Q: An isoleucine between two aspartates marks this site on an acyl carrier protein from Actinomycetes.

The target is: MTTTTVLDELRSMLVQVLDQYGLDDVEITRETSFHDDLGLESIDLVTLGSLLVEHYGEHVNLAAFLAELDIDRVIALTVGDLVDFVIARVA

The starting nanobody is: QLQLVESGGGLVQAGGSLRLSCTASGSTLQMGWFRQGPGKEREFVASINWGDGRTKYVDSVKGRFTISRDNAKNTLYLQMNSLKSEDTAVYYCAALEWSPYYFGIHWGKGTRVTVSS

Co-folded model of the target and the binder:
């Protein structure tokens, strides 16, 4: 599983989540911030977590990942951080 | 909806101490303190992981500020000692809320700390 493949898959999931808020034309790169660029407080990360489990399996647990981070890291979280998390779990 | 209520701000002389409190109305994963000084962007001050008690501080406050919690009261504290004029800011409580139906960062309204020289 490559970083480019995971990024493309996550981009697709994020577009799906953002579409319900009318934000589906937002550019998504590794540097895209969930809080600053995508509006973390307006994003349904529960839905994203479900899509991750559906696609990658139960061991890709977004809630457990976020629980390990300090709050400043959650606020600074980027799409690239999520890519790296998924890669670490799909081994 | 998670509610955060800060208190404990005020005017204090340089070298003095203040203790800030933040009470959360519900379950959180992590909580932390941020601050915004005049003409500056909001910056991280300190955080605590609600599960394992792990703490983190910005370098400029290490050894002077102590973050702590009271799980029974669902309350976060920031003990601020040896205050300096550069600590003057509005201090915000932030909390990460997680539930089966919601995930997000909540911010309090802030409490003002003014450190006079």
């Amino acid at each position: 599983m490559t970083t480019t493949t995971v990024l493309d898959e996550l981009r697709s999931m994020l577009v799906q989540v953002l579409d319900q808020y009318g934000l589906d034309d937002v550019e998504i790169t590794r540097e895209t911030s969930f809080h600053d660029d995508l509006g973390l407080e307006s994003i349904d990360l529960v839905t994203l977590g479900s899509l991750l489990v559906e696609h990658y399996g139960e061991h890709v647990n977004l809630a457990a990942f976020l629980a390990e981070l300090d709050i400043d890291r959650v606020i600074a979280l980027t799409v690239g951080d999520l890519v790296d998390f998924v890669i670490a779990r799909v081994a | 909806q998670l509610q955060l209520v800060e208190s404990g701000g005020g005017l204090v002389q340089a070298g003095g101490s203040l203790r800030l409190s933040c009470t959360a109305s519900g379950s959180t994963l992590q909580m932390g303190w941020f601050r915004q000084g005049p003409g500056k962007e909001r910056e991280f001050v300190a955080s605590i992981n609600w599960g394992d008690g792990r703490t983190k501080y910005v370098d400029s406050v290490k050894g002077r500020f102590t973050i702590s919690r009271d799980n029974a009261k669902n309350t976060l504290y920031l003990q601020m000692n040896s205050l300096k004029s550069e600590d003057t800011a509005v201090y915000y409580c932030a909390a990460l809320e997680w539930s089966p139906y919601y995930f997000g960062i909540h911010w309090g309204k802030g409490t003002r700390v003014t450190v006079s020289s």

How should I read the comparisons?

A: Structures and binding changes alike are computed, not measured. Numbering runs sequentially along each chain, without an antibody scheme. Mutated residues belong to the binder, and the partners they touch belong to the target.

Q: The first candidate combines R54V and F103I. R54 forms a salt bridge with target D70, and F103 rests on L45 and L66. Is weaker binding predicted?

A: No, better binding is expected, making this the current lead. V54 has no steady partner, I103 touches L45 and V46, and binder N49 now hydrogen-bonds to D70, perhaps offsetting the lost bridge. Neither mutation earns the credit alone.

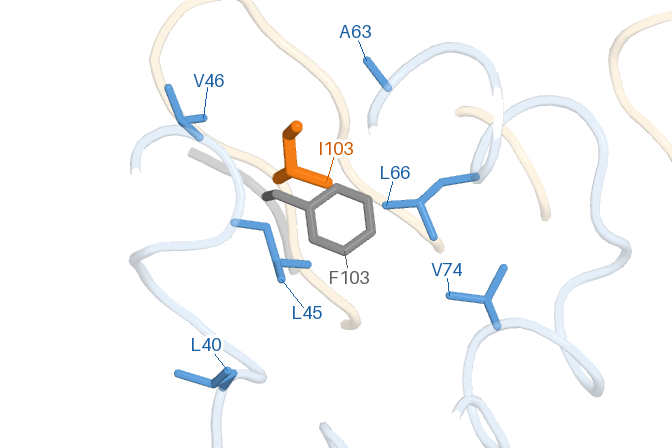
F103I, old side chain gray and new orange, with target L45, V46 and L66 in blue. In every panel, a dashed line is a polar contact in that particular model; only those that persist from model to model count as bonds in the text.

Q: Is Y102K favorable? The tyrosine lies against target S42 and I43.

A: It is predicted to be neutral, so the lead stays. Lysine only grazes S42 and V46, suggesting the ring's contacts matter little.

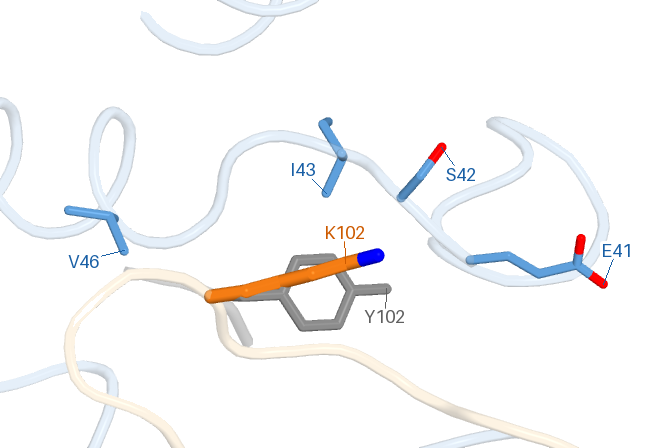
Y102K beside target S42, I43 and V46.

Q: Binder Q30 hydrogen-bonds to the backbone of A67 and L69, and L96 touches L66. Would Q30S with L96A destabilize the complex?

A: Likely, yes. S30 just brushes I71, while A96 sits against it. Both shorter side chains may lack the necessary reach.

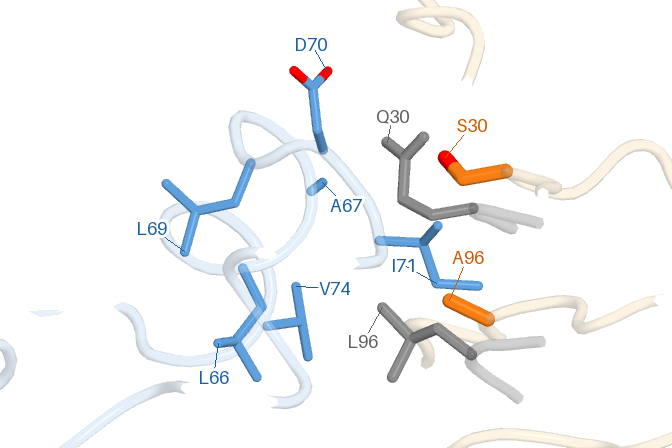
Q30S and L96A near target L66, A67, L69 and I71.

Q: L29 contacts target A67. Is L29D an improvement or a liability?

A: A predicted improvement, and it is carried forward. D29 has no steady partner, so the benefit may be indirect: binder Q30 trades its backbone bond with A67 for one with I71, and binder R42 pairs with D36.

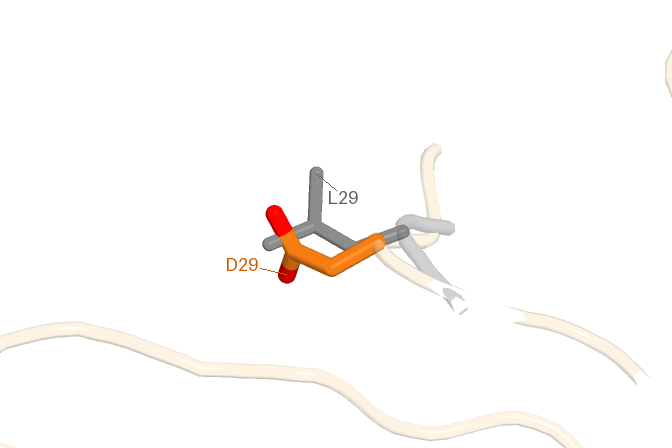
L29D, with the old binder laid onto the new pose and no target residue near enough to draw.

Q: Q30 now bonds to the backbone of L69 and I71. Is Q30S alone a good or bad idea?

A: Bad; modelled binding drops. Serine keeps the I71 bond but seems too short to reach L69 too.

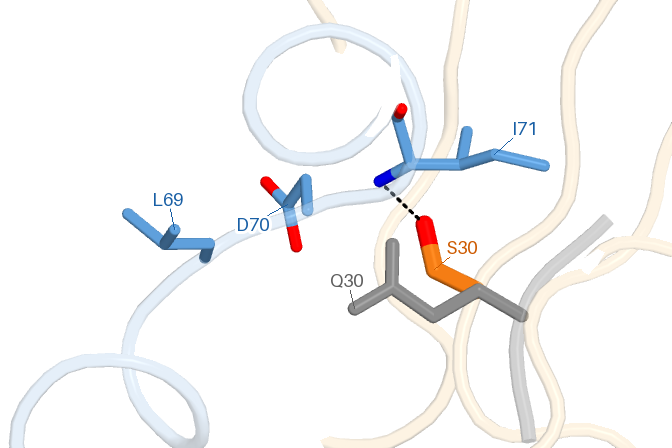
Q30S beside target L69, D70 and I71.

Q: L96 nestles against target I71 and V74. Is L96W expected to make the binder stick better?

A: No, predicted binding is far worse. No reliable pose emerges, so crowding by the bulky ring is only a guess.

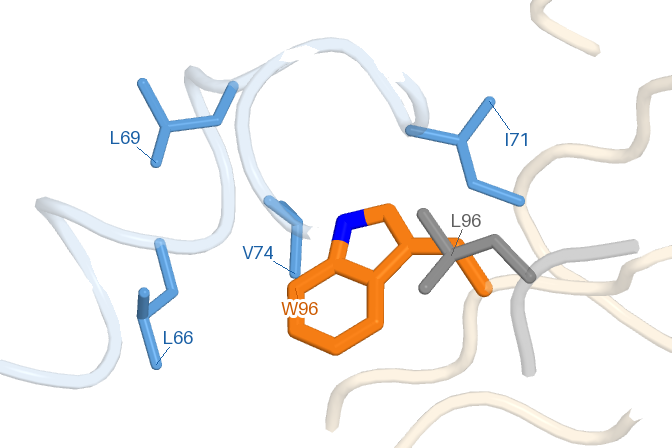
L96W among target L66, L69, I71 and V74.

Q: Y101 touches V46; I103 touches L40, L45 and V74; I105 touches H35, V74 and I75. Is a candidate with Y101D, I103T and I105L expected to bind less well?

A: Yes, much weaker binding is predicted. D101 loses steady contact, T103 only skims the target, and L105 meets I71 and I75. Polar side chains probably suit this greasy surface poorly, though no mutation is isolated.

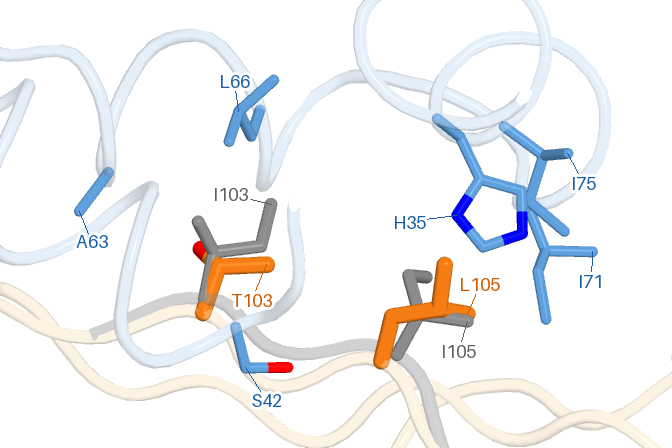
I105L and I103T near target L66, I71 and I75, with the old binder laid onto the new pose.

Q: At those same two isoleucines, is I103V with I105Q favorable?

A: No, it is computed to be strongly unfavorable. There is no trustworthy pose to read, but reduced hydrophobic contact is a plausible cause.

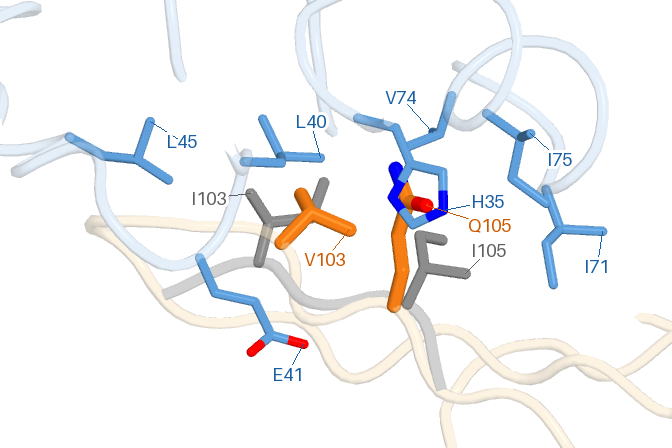
I105Q and I103V, laid onto the earlier pose, near target H35, L45, V74 and I75.

Q: Would Q30K, replacing the glutamine that holds target L69 and I71, destabilize the complex?

A: Yes, that is the prediction. Lysine bonds to the backbone of A67 and L69 instead, and salt bridges to D36 and D70 disappear elsewhere. Glutamine's amide, which both donates and accepts hydrogen bonds, may fit better.

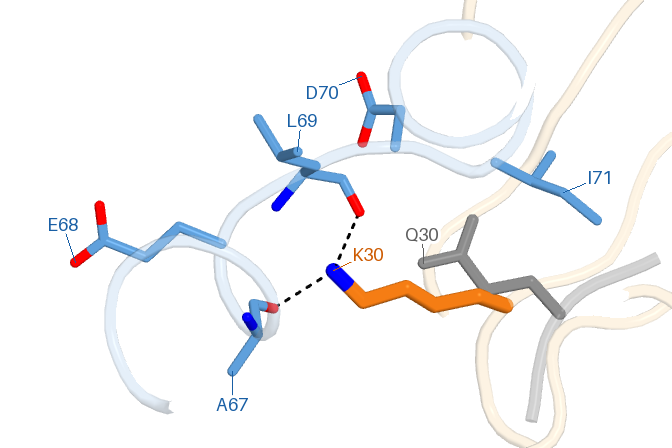
Q30K beside target A67, L69 and I71.

Q: K56 pairs with target D70 and D72, and W98 covers A63 and A67. Does K56Y with W98I help or hurt?

A: Neither, by prediction, so the lead stands. Y56 leans on D70, and I98 touches A63, L66 and A67. New packing and a bond from binder N49 to D70 may balance the lost bridges.

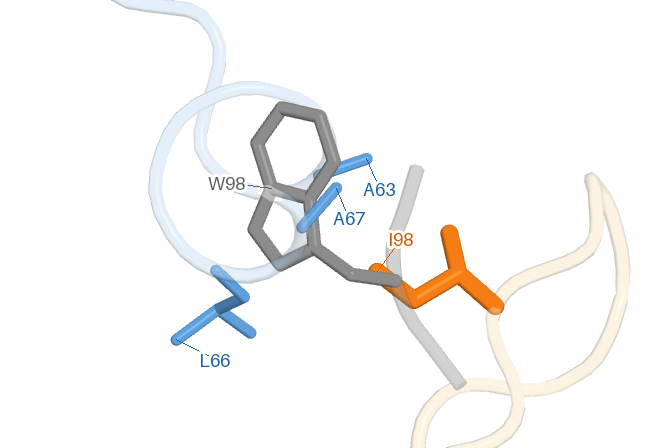
W98I near target A63, L66 and A67, with the old binder laid onto the new pose.

Q: S47 hardly reaches target I71. Is S47D good or bad for binding?

A: Bad; expected binding falls sharply. The new carboxylate sits near target D70 and D72, which probably repel it.

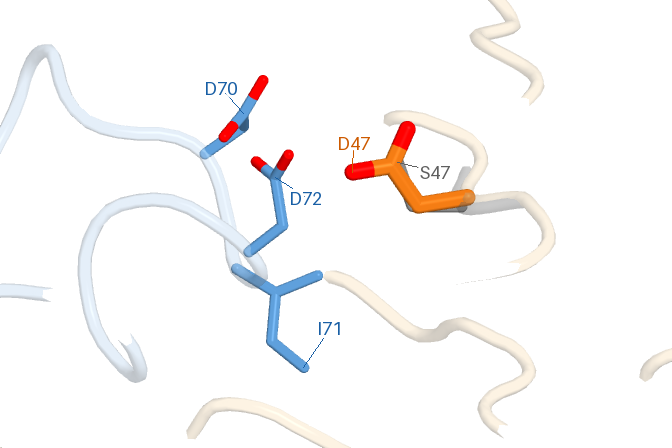
S47D facing target D70, I71 and D72.

Q: Neither V54 nor S99 has a steady partner. Does V54R with S99T tighten modelled binding?

A: Yes, predicted binding improves, and this becomes the current lead. R54 regains the starting bridge to D70, T99 grazes L45, and binder Y101 gains a backbone bond with L45. Either bond could contribute, though the first candidate improves despite losing R54.

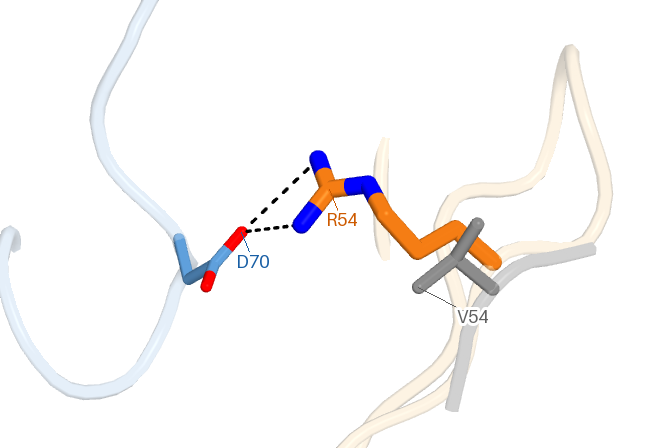
V54R beside target D70.

Q: L96 contacts I71 and V74, Y102 contacts E41, and I105 contacts H35 and I75. Are L96I, Y102P and I105V together expected to weaken binding?

A: Yes, a large loss is anticipated, with no dependable pose. Proline might distort the loop, or the reshaped aliphatic side chains might fit poorly.

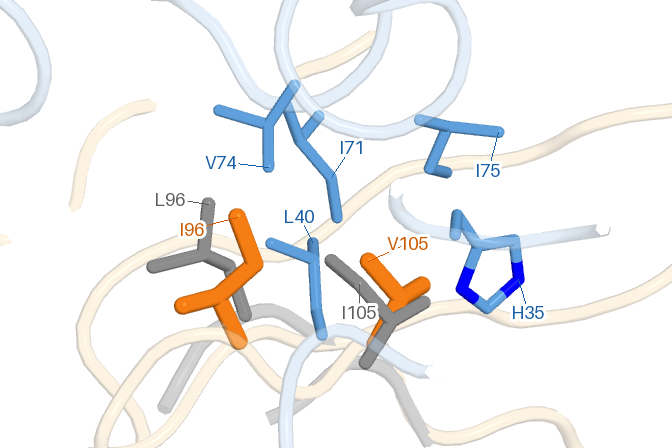
I105V and L96I, laid onto the earlier pose, near target H35, I71, V74 and I75.

Q: Is K56H with L96A favorable? K56 bridges to D70 and D72, while L96 meets I71 and V74.

A: No, it is predicted to be highly unfavorable. The pose shifts, H56 scarcely reaches the aspartates, and A96 keeps only I71. Losing charge pairing and packing together is the likely cost.

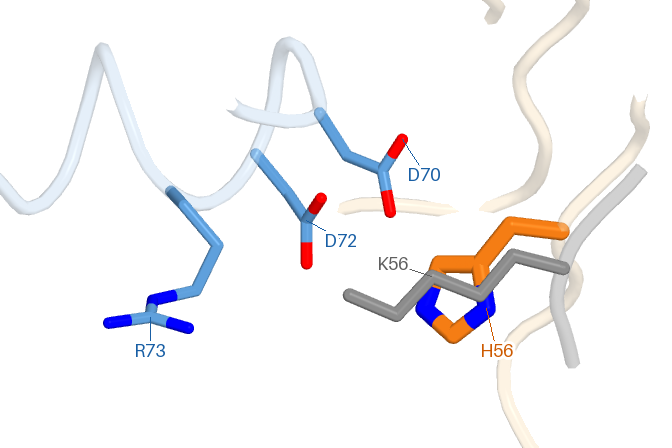
K56H near target D70, D72 and R73.

Q: Q30 still holds L69 and I71, and W98 now covers L45, A63 and L66. Would Q30S with W98I destabilize the complex?

A: It likely would. S30 merely brushes I71, and I98 touches L66 and A67. The lost hydrogen bonds echo Q30S alone, though W98I may contribute.

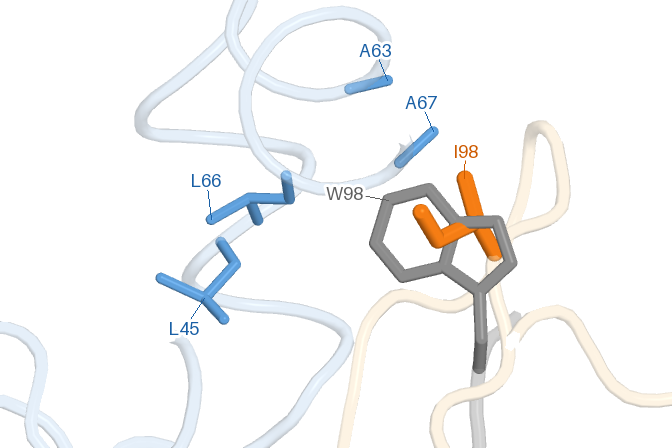
W98I among target L45, A63, L66 and A67.

Q: A95 grazes I71, Y101 bonds to L45's backbone and touches V46, and Y102 meets E41. Are A95D, Y101W and Y102F together an asset or a liability?

A: A large predicted liability. D95 still grazes I71, W101 adds a backbone bond with V46, and F102 skims S42 through L45. These contacts don't explain the loss; burying a charge at binder position 95 might.

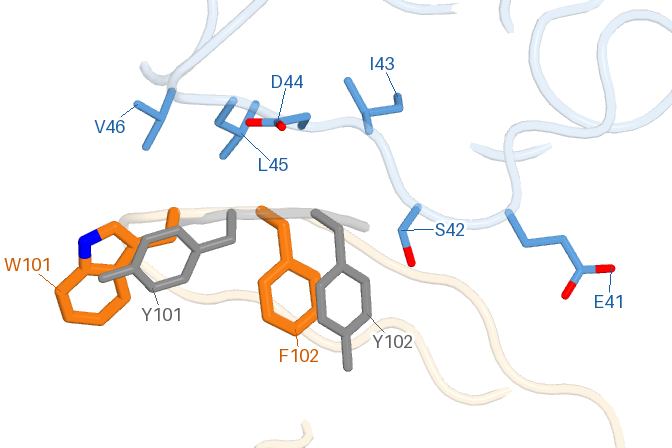
Y101W and Y102F along target E41 through V46.

Q: P100 brushes L45 and V46, Y101 engages both, and I103 touches L45 and L66. Is combining P100E, Y101F and I103L a good or bad idea?

A: Good; predicted affinity rises, and all three are kept. E100 grazes V46, and F101 retains the tyrosine's contacts. L103 meets L66 and V74 and forms a backbone bond with I43, while binder I105 regains V74. The loop may seat better as a whole.

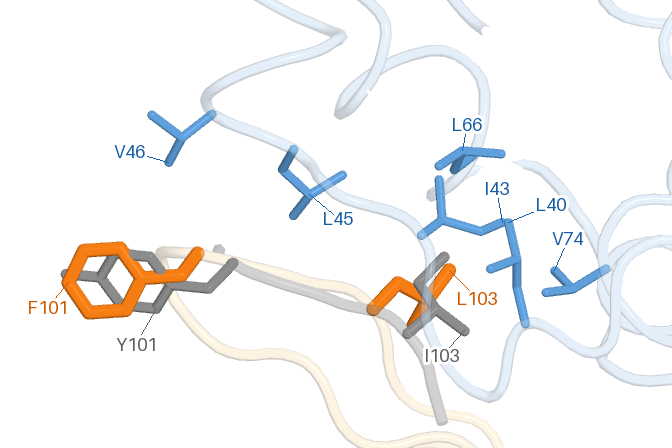
I103L and Y101F near target I43, L45, V46, L66 and V74.

Q: Which candidate ranks best overall?

A: That last one, predicted to bind far better than the start. It carries L29D, S99T, P100E, Y101F and F103L.

Its sequence is: QLQLVESGGGLVQAGGSLRLSCTASGSTDQMGWFRQGPGKEREFVASINWGDGRTKYVDSVKGRFTISRDNAKNTLYLQMNSLKSEDTAVYYCAALEWTEFYLGIHWGKGTRVTVSS

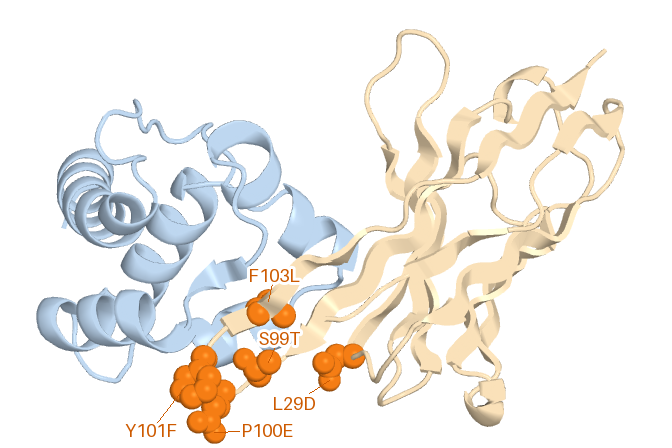
The final complex, target pale blue and binder pale orange, with side chains that differ from the start as orange spheres.

Q: What does this target want from a binder?

A: The predictions favor glutamine at binder position 30, bonding to the backbone of target L69 and I71. They favor positive charges facing the acids: binder R54 at D70, K56 at D70 and D72, and R42 at D36, although some candidates do without the bridges from 54 or 56.

Hydrophobic binder residues L96, W98, F101, L103 and I105 cover the surface around target L45, V46, L66, I71, V74 and I75, and their loop adds backbone hydrogen bonds. Binder F34, F44 and W107 supply aromatic contacts around target D72 and I75.

The predictions disfavor serine or lysine at binder position 30, aspartate at 47 and tryptophan at 96. Combinations that shrink 96 or put polar residues at 95, 103 or 105 also fare poorly.